Client: The target is an ApeI dehydratase-like domain-containing protein from Alteromonadales.

Its sequence is: MPSLNNVTPEVAVLSQTETSVSLALTIAADLDYFRGHFPDAPILAGVVQLDWAVKYAQQYLGFGKLVQDLEVLKFQVVTTPDMTVNLTLERNAKGKCLFSYQSEKGQHASGRIVFCD

The starting minibinder is: QTYRITFENVKSPRENYGLIFAFVYLVEKGLDSDSARATAIEEGDDYVIAYVYYKENGKEIRQKVRADLKTFRSRELPN

The predicted pose of the binder on its target:
Amino acid sequence: MPSLNNVTPEVAVLSQTETSVSLALTIAADLDYFRGHFPDAPILAGVVQLDWAVKYAQQYLGFGKLVQDLEVLKFQVVTTPDMTVNLTLERNAKGKCLFSYQSEKGQHASGRIVFCD
Amino acid sequence: QTYRITFENVKSPRENYGLIFAFVYLVEKGLDSDSARATAIEEGDDYVIAYVYYKENGKEIRQKVRADLKTFRSRELPN
């Protein structure tokens, strides 16, 4: 099976503090995740959204390298090509990472990630 | 519906991602449970094989899942 090569969205940092970051992600239609899966109506898989939330939480907020738990994980509005979605990541008082994907269409995905080392 | 999962005895990021992929695959197929736990039983170069444990109607179910780490695709395996 061919490898996925184009697997990251365009990222613009909207704001950042020591405990939070808001990113605008542009979901380009040519991402490899859209190939061969419902070619007339492609959707972005929930696992991809979660993968990006984990990686960006590590990159922007310095979370650990392993995920111990996922809590209150929810997938709602489907994410489709050419959308721009806002990913908000926040470290809470207990050290967990809250993530939320939001656009003008509503909430696409959300949850709480418990990291460990 | 919201979901909760605990990943048990995770030793590497690759193993961790495989467990995440396996779980979300089941969620997207319509997992009828709001909580689960998962552990890796095999890790290869580009895949993880996992057991995902969850409850349906008060009974614990064990599902074996193979997660492909390069394509983000998963499939169920016989137990």

Consultant: Every structure and outcome here is a computer prediction, not a measurement.

Client: What does Thr6Lys do in the binder?

Consultant: The mutant ranks lower than the starting design. Thr6, on the binder's first strand, rests against the target's Asp69 and hydrogen-bonds to it. Lysine stays in contact but trades that bond for a salt bridge. The short hydroxyl side chain may suit this spot better than a long, flexible, charged one.

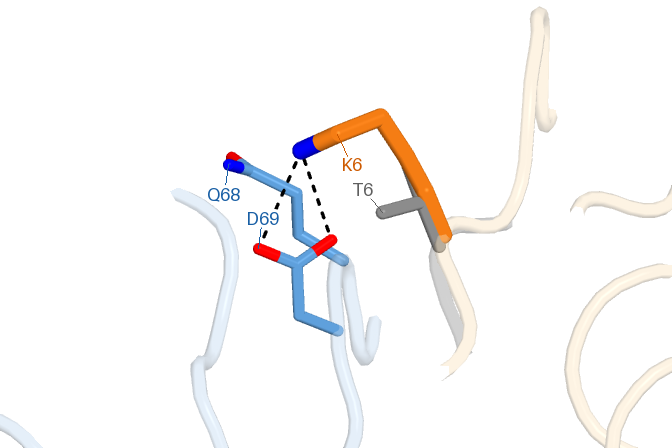
Thr6Lys beside target Gln68 and Asp69, with the old side chain gray, the new one orange and target residues blue. Here and below, any dashes link polar atoms that lie close in one sampled model; the description keeps to bonds found in a majority of the models.

Client: What about Arg73Pro, on the fifth strand?

Consultant: It ranks about level, so the starting design stays. Arg73 touches the target's Met1, whereas proline finds no lasting partner, and the binder's Phe72 also loses contact with target Asp51. Those contacts appear to contribute little.

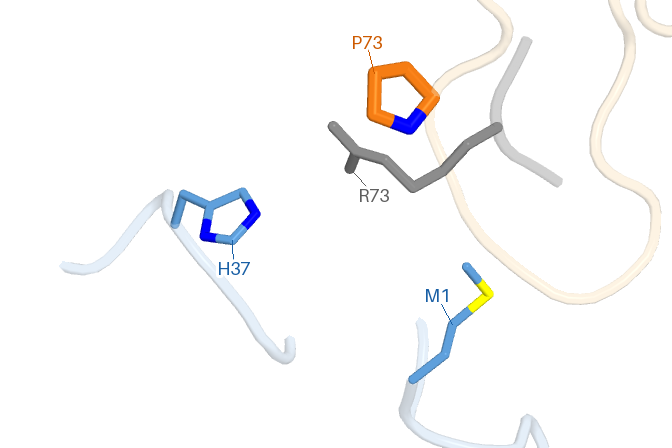
Arg73Pro with target Met1 and His37.

Client: And Val27Lys, in the first helix?

Consultant: The modelled interaction gets much weaker. Val27 lies against the target's Phe75, and with lysine the binder cannot be placed reliably. A charged side chain is probably a poor partner for this hydrophobic patch.

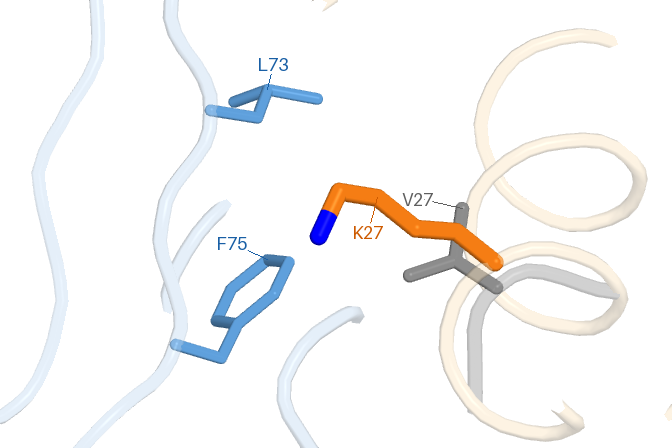
Val27Lys with target Leu73 and Phe75.

Client: How does Ile5Trp fare?

Consultant: It scores far below the starting design. Ile5, on the first strand, pairs with the target's Leu70 through a backbone hydrogen bond and also nestles against it. The mutant has no trustworthy bound arrangement, perhaps because the bulky indole does not fit where the strands meet.

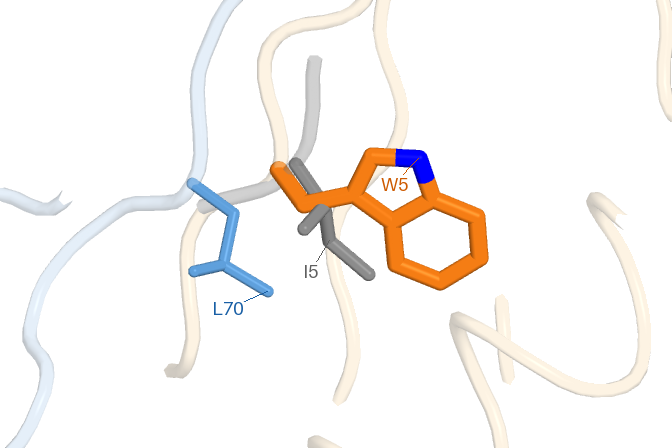
Ile5Trp beside target Leu70.

Client: And Ile5Val, at the same position?

Consultant: This mutant ranks far higher and becomes the running best, so Val5 is carried forward. Valine keeps both the backbone bond and the packing with target Leu70. The only addition is that binder Arg4 comes near target Arg112, a like-charge pairing, so the contacts don't explain the gain. Possibly the smaller beta-branched side chain lets the strands settle together more comfortably.

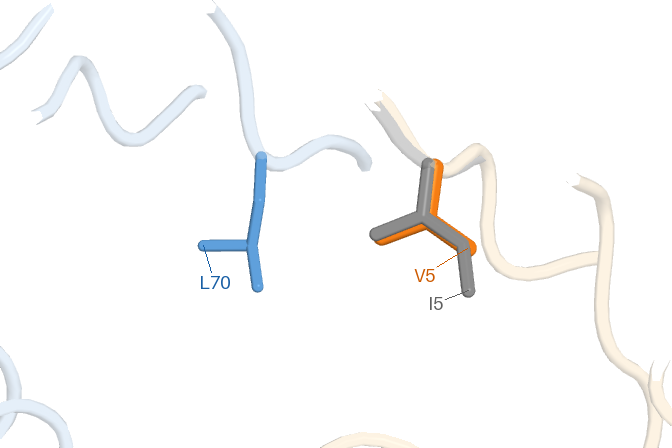
Ile5Val beside target Leu70.

Client: What happens with Glu28Lys?

Consultant: It underperforms the running best in silico by a wide margin. Glu28, in the first helix, hydrogen-bonds to the backbone of target Gly46, while lysine merely grazes target Phe75. Elsewhere, binder Phe72 gains contact with target Val47, but binder Thr71 and Arg4 draw away from target Met1 and Arg112, respectively. The carboxylate presumably accepts a bond from a backbone NH, which lysine's side chain cannot do.

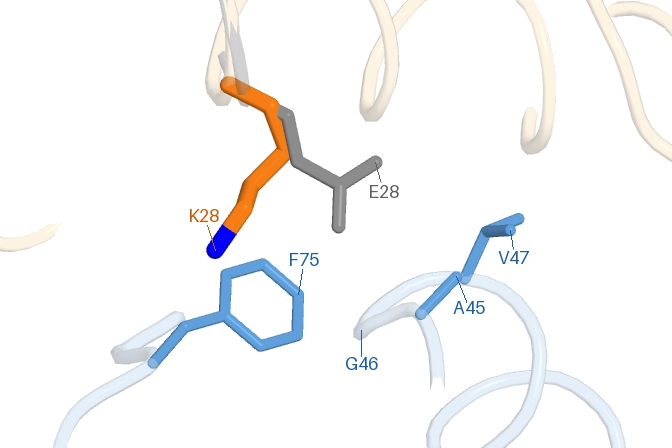
Glu28Lys with target Ala45, Gly46, Val47 and Phe75.

Client: What does Phe23Tyr change?

Consultant: The ranking hardly moves, and the edit is not kept. Phe23, in the first helix, only brushes target Leu70 and Leu73. Tyrosine sits more firmly on Leu70, and binder Glu28 reaches target Phe75. However, binder Tyr3 loses its backbone bond to target Leu73, and binder Thr2 leaves target Lys74. These changes may cancel out.

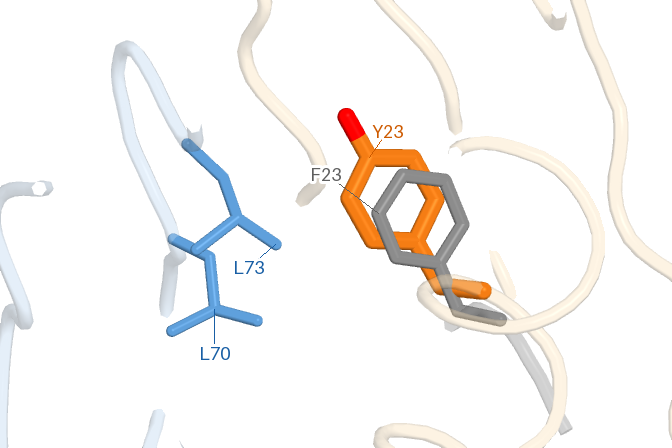
Phe23Tyr with target Leu70 and Leu73.

Client: How about Val24Thr, next door?

Consultant: By the score, it is far inferior to the running best. Both side chains touch the target's Val47 and Phe75, although binder Thr2 loses contact with target Lys74. Threonine has nearly valine's shape, so the likely cost is burying a hydroxyl among hydrophobic groups that offer it no hydrogen bond.

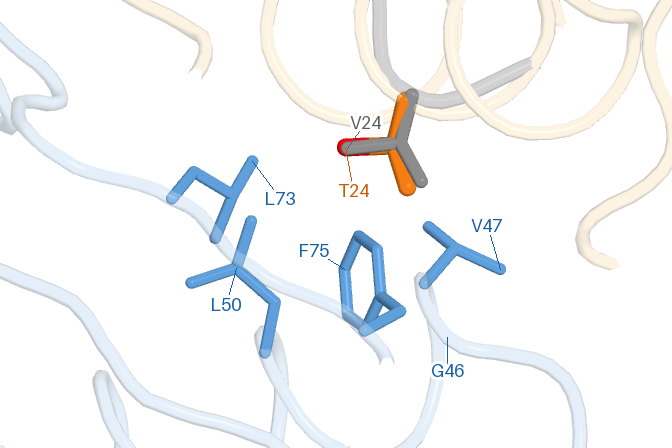
Val24Thr among target Gly46, Val47, Leu50, Leu73 and Phe75.

Client: And Pro13Thr?

Consultant: The modelled interaction gets weaker. Pro13, early in the first helix, leans on target Leu66, and so does threonine. But Val10, in the binder's preceding loop, loses its contact with that leucine, while binder Phe72 gains one with target Val47. Proline's rigidity may help hold the loop in place.

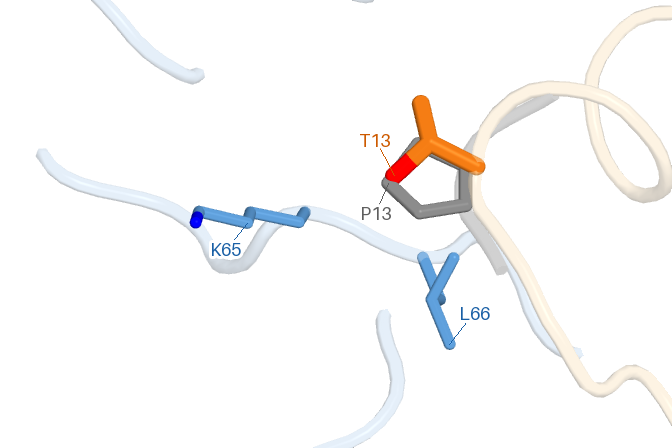
Pro13Thr with target Lys65 and Leu66.

Client: Back on the first strand, what about Val5Asp?

Consultant: It ranks far lower. Valine supplies packing and a backbone bond to target Leu70, whereas the aspartate mutant yields no dependable complex. A charge pressed against leucine is probably costly. Taken together, the edits here suggest a need for something both compact and hydrophobic.

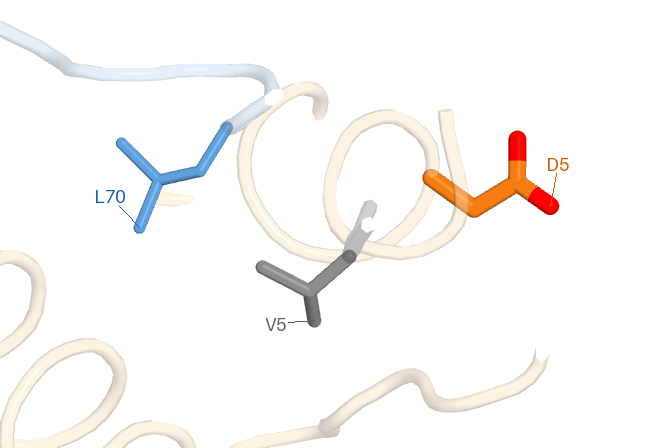
Val5Asp laid onto the earlier design's pose, beside target Leu70.

Client: What does Phe72Asp do?

Consultant: It scores above the running best and takes its place, so Asp72 joins Val5. Before the edit, Phe72 on the fifth strand contacts target Leu4, Tyr33 and Asp51; aspartate keeps only Leu4. The contacts alone don't account for the improvement, but they suggest that the aromatic ring is dispensable.

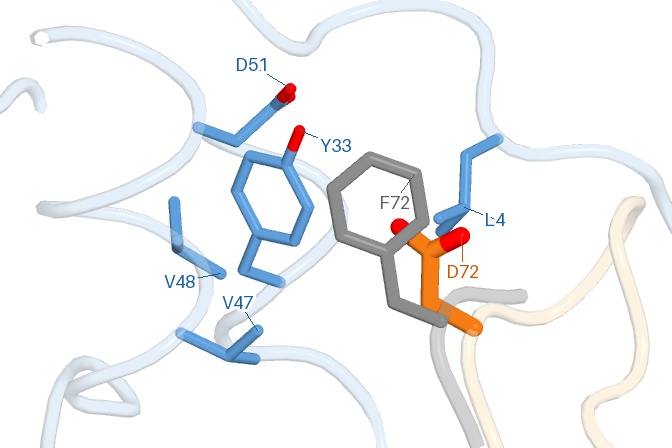
Phe72Asp with target Leu4, Tyr33, Val47, Val48 and Asp51.

Client: How does Glu28Arg compare?

Consultant: The modelled interaction becomes far weaker. The hydrogen bond to the backbone of target Gly46 disappears, and arginine only skims target Ala45. Binder Val27 also comes off target Phe75, though binder Tyr17 picks up target Asp51. As with lysine, a positive donor seems unable to stand in for glutamate's acceptor.

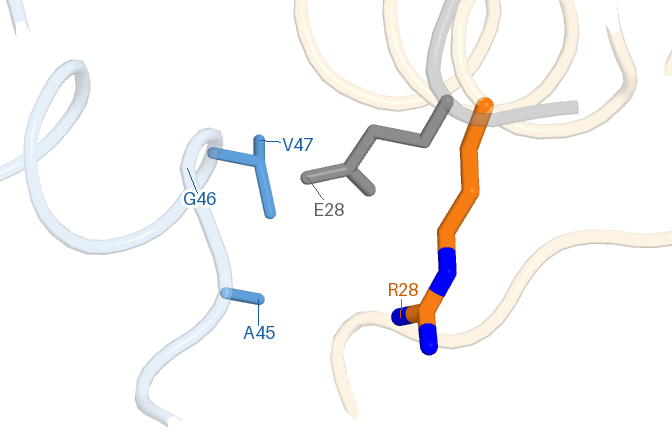
Glu28Arg with target Ala45, Gly46 and Val47.

Client: And Arg4Lys?

Consultant: It is about even with the running best, so Arg4 stays. This first-strand arginine lies along target Glu71 and forms a salt bridge with it, but is also near the positive target Arg112. Lysine has only glancing contact with target Leu70 and Glu71. Losing an attraction and a repulsion together may leave little net change.

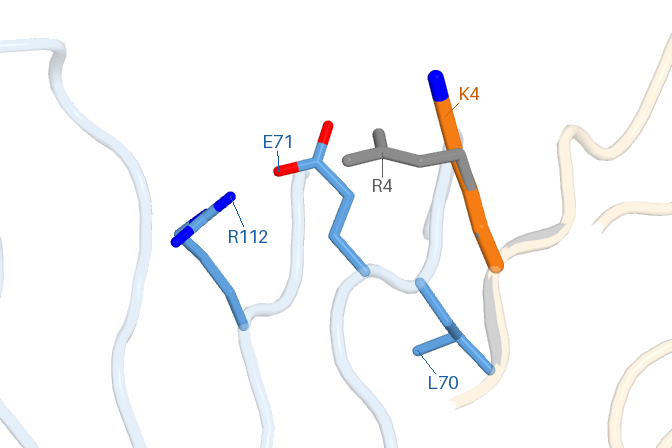
Arg4Lys with target Leu70, Glu71 and Arg112.

Client: What comes of Asn16Phe?

Consultant: The mutant scores far below the running best. Asn16, in the first helix, fits against target Leu66 and Val67 and hydrogen-bonds to the backbone of Val67. With phenylalanine, the binder's placement becomes uncertain. The ring cannot form that bond and may also crowd the site.

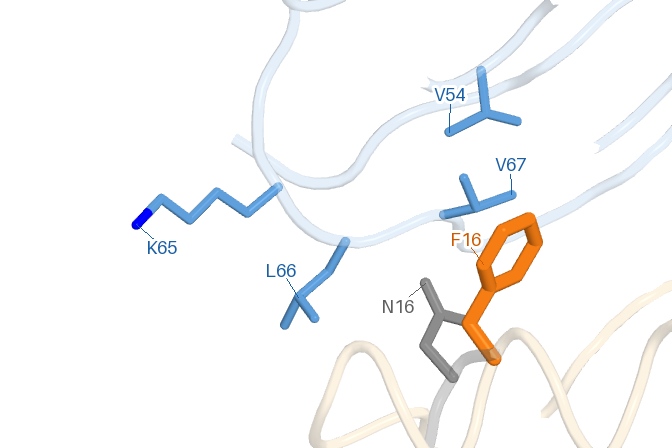
Asn16Phe with target Val54, Lys65, Leu66 and Val67.

Client: What about Lys70Gly, in a binder loop?

Consultant: It is inferior by the score. Lysine and glycine both form a backbone hydrogen bond with target Leu4, so the contacts offer no explanation. Glycine might make the loop more flexible and costlier to hold in position.

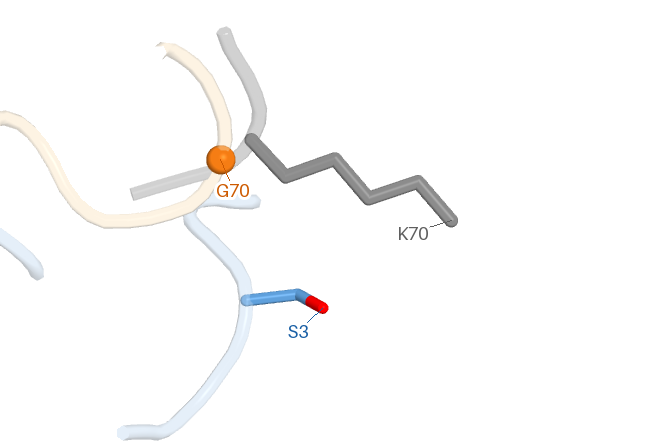
Lys70Gly beside target Ser3.

Client: And Asn16Leu?

Consultant: In silico, it heavily underperforms the running best, and no convincing bound structure emerges. Leucine is close to asparagine in size but lacks the amide that bonds to the backbone of target Val67. Alongside the phenylalanine result, this suggests that the polar group matters, beyond any effect of bulk.

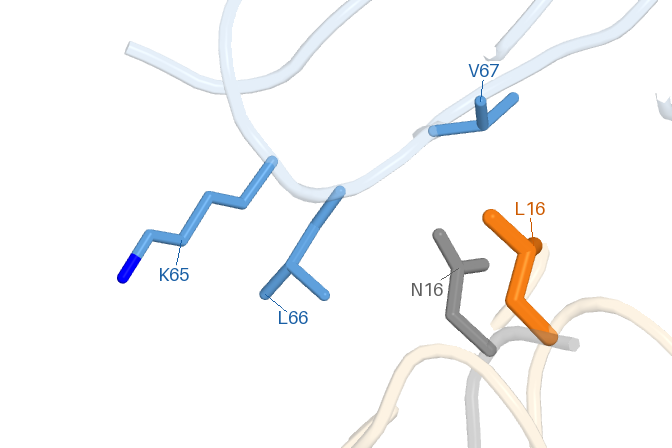
Asn16Leu with target Lys65, Leu66 and Val67.

Client: Which design is best overall?

Consultant: The one carrying Ile5Val and Phe72Asp. It ranks far higher than the start, and its interface is predicted with confidence.

Its sequence is: QTYRVTFENVKSPRENYGLIFAFVYLVEKGLDSDSARATAIEEGDDYVIAYVYYKENGKEIRQKVRADLKTDRSRELPN

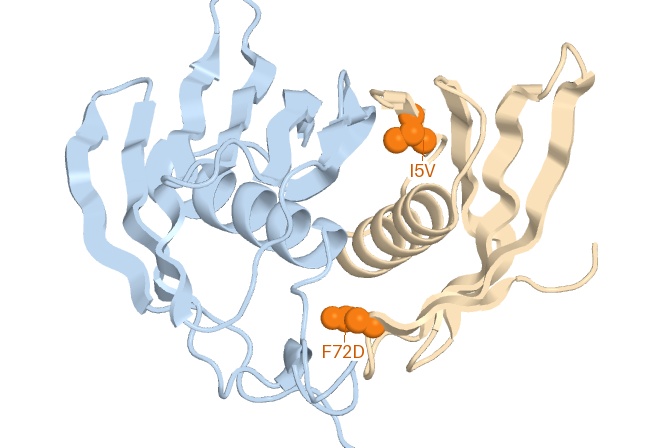
The whole final complex, with the target pale blue, the binder pale orange and the changed side chains, Val5 and Asp72, as orange spheres.

Client: So what does this target want from a binder?

Consultant: The predictions favor a first strand that pairs with the target's backbone from Gln68 to Leu73, through binder Tyr3, Val5 and Phe7. Position 5 does best with compact, hydrophobic valine, ahead of isoleucine, tryptophan or aspartate, and position 6 prefers threonine to lysine opposite target Asp69.

On the first helix, they favor nonpolar side chains at 24 and 27, against the target's Val47 and Phe75 patch. Flanking these, binder Asn16 and Glu28 hydrogen-bond to the target's backbone at Val67 and Gly46. Binder Pro13 and Lys70 are also worth keeping. Positions 4, 23 and 73 tolerate the edits tried, and 72 does better with aspartate than phenylalanine.

The predictions argue against bulk or negative charge at 5, polar groups at 24 and 27, hydrophobic replacements at 16 and positive charge at 28.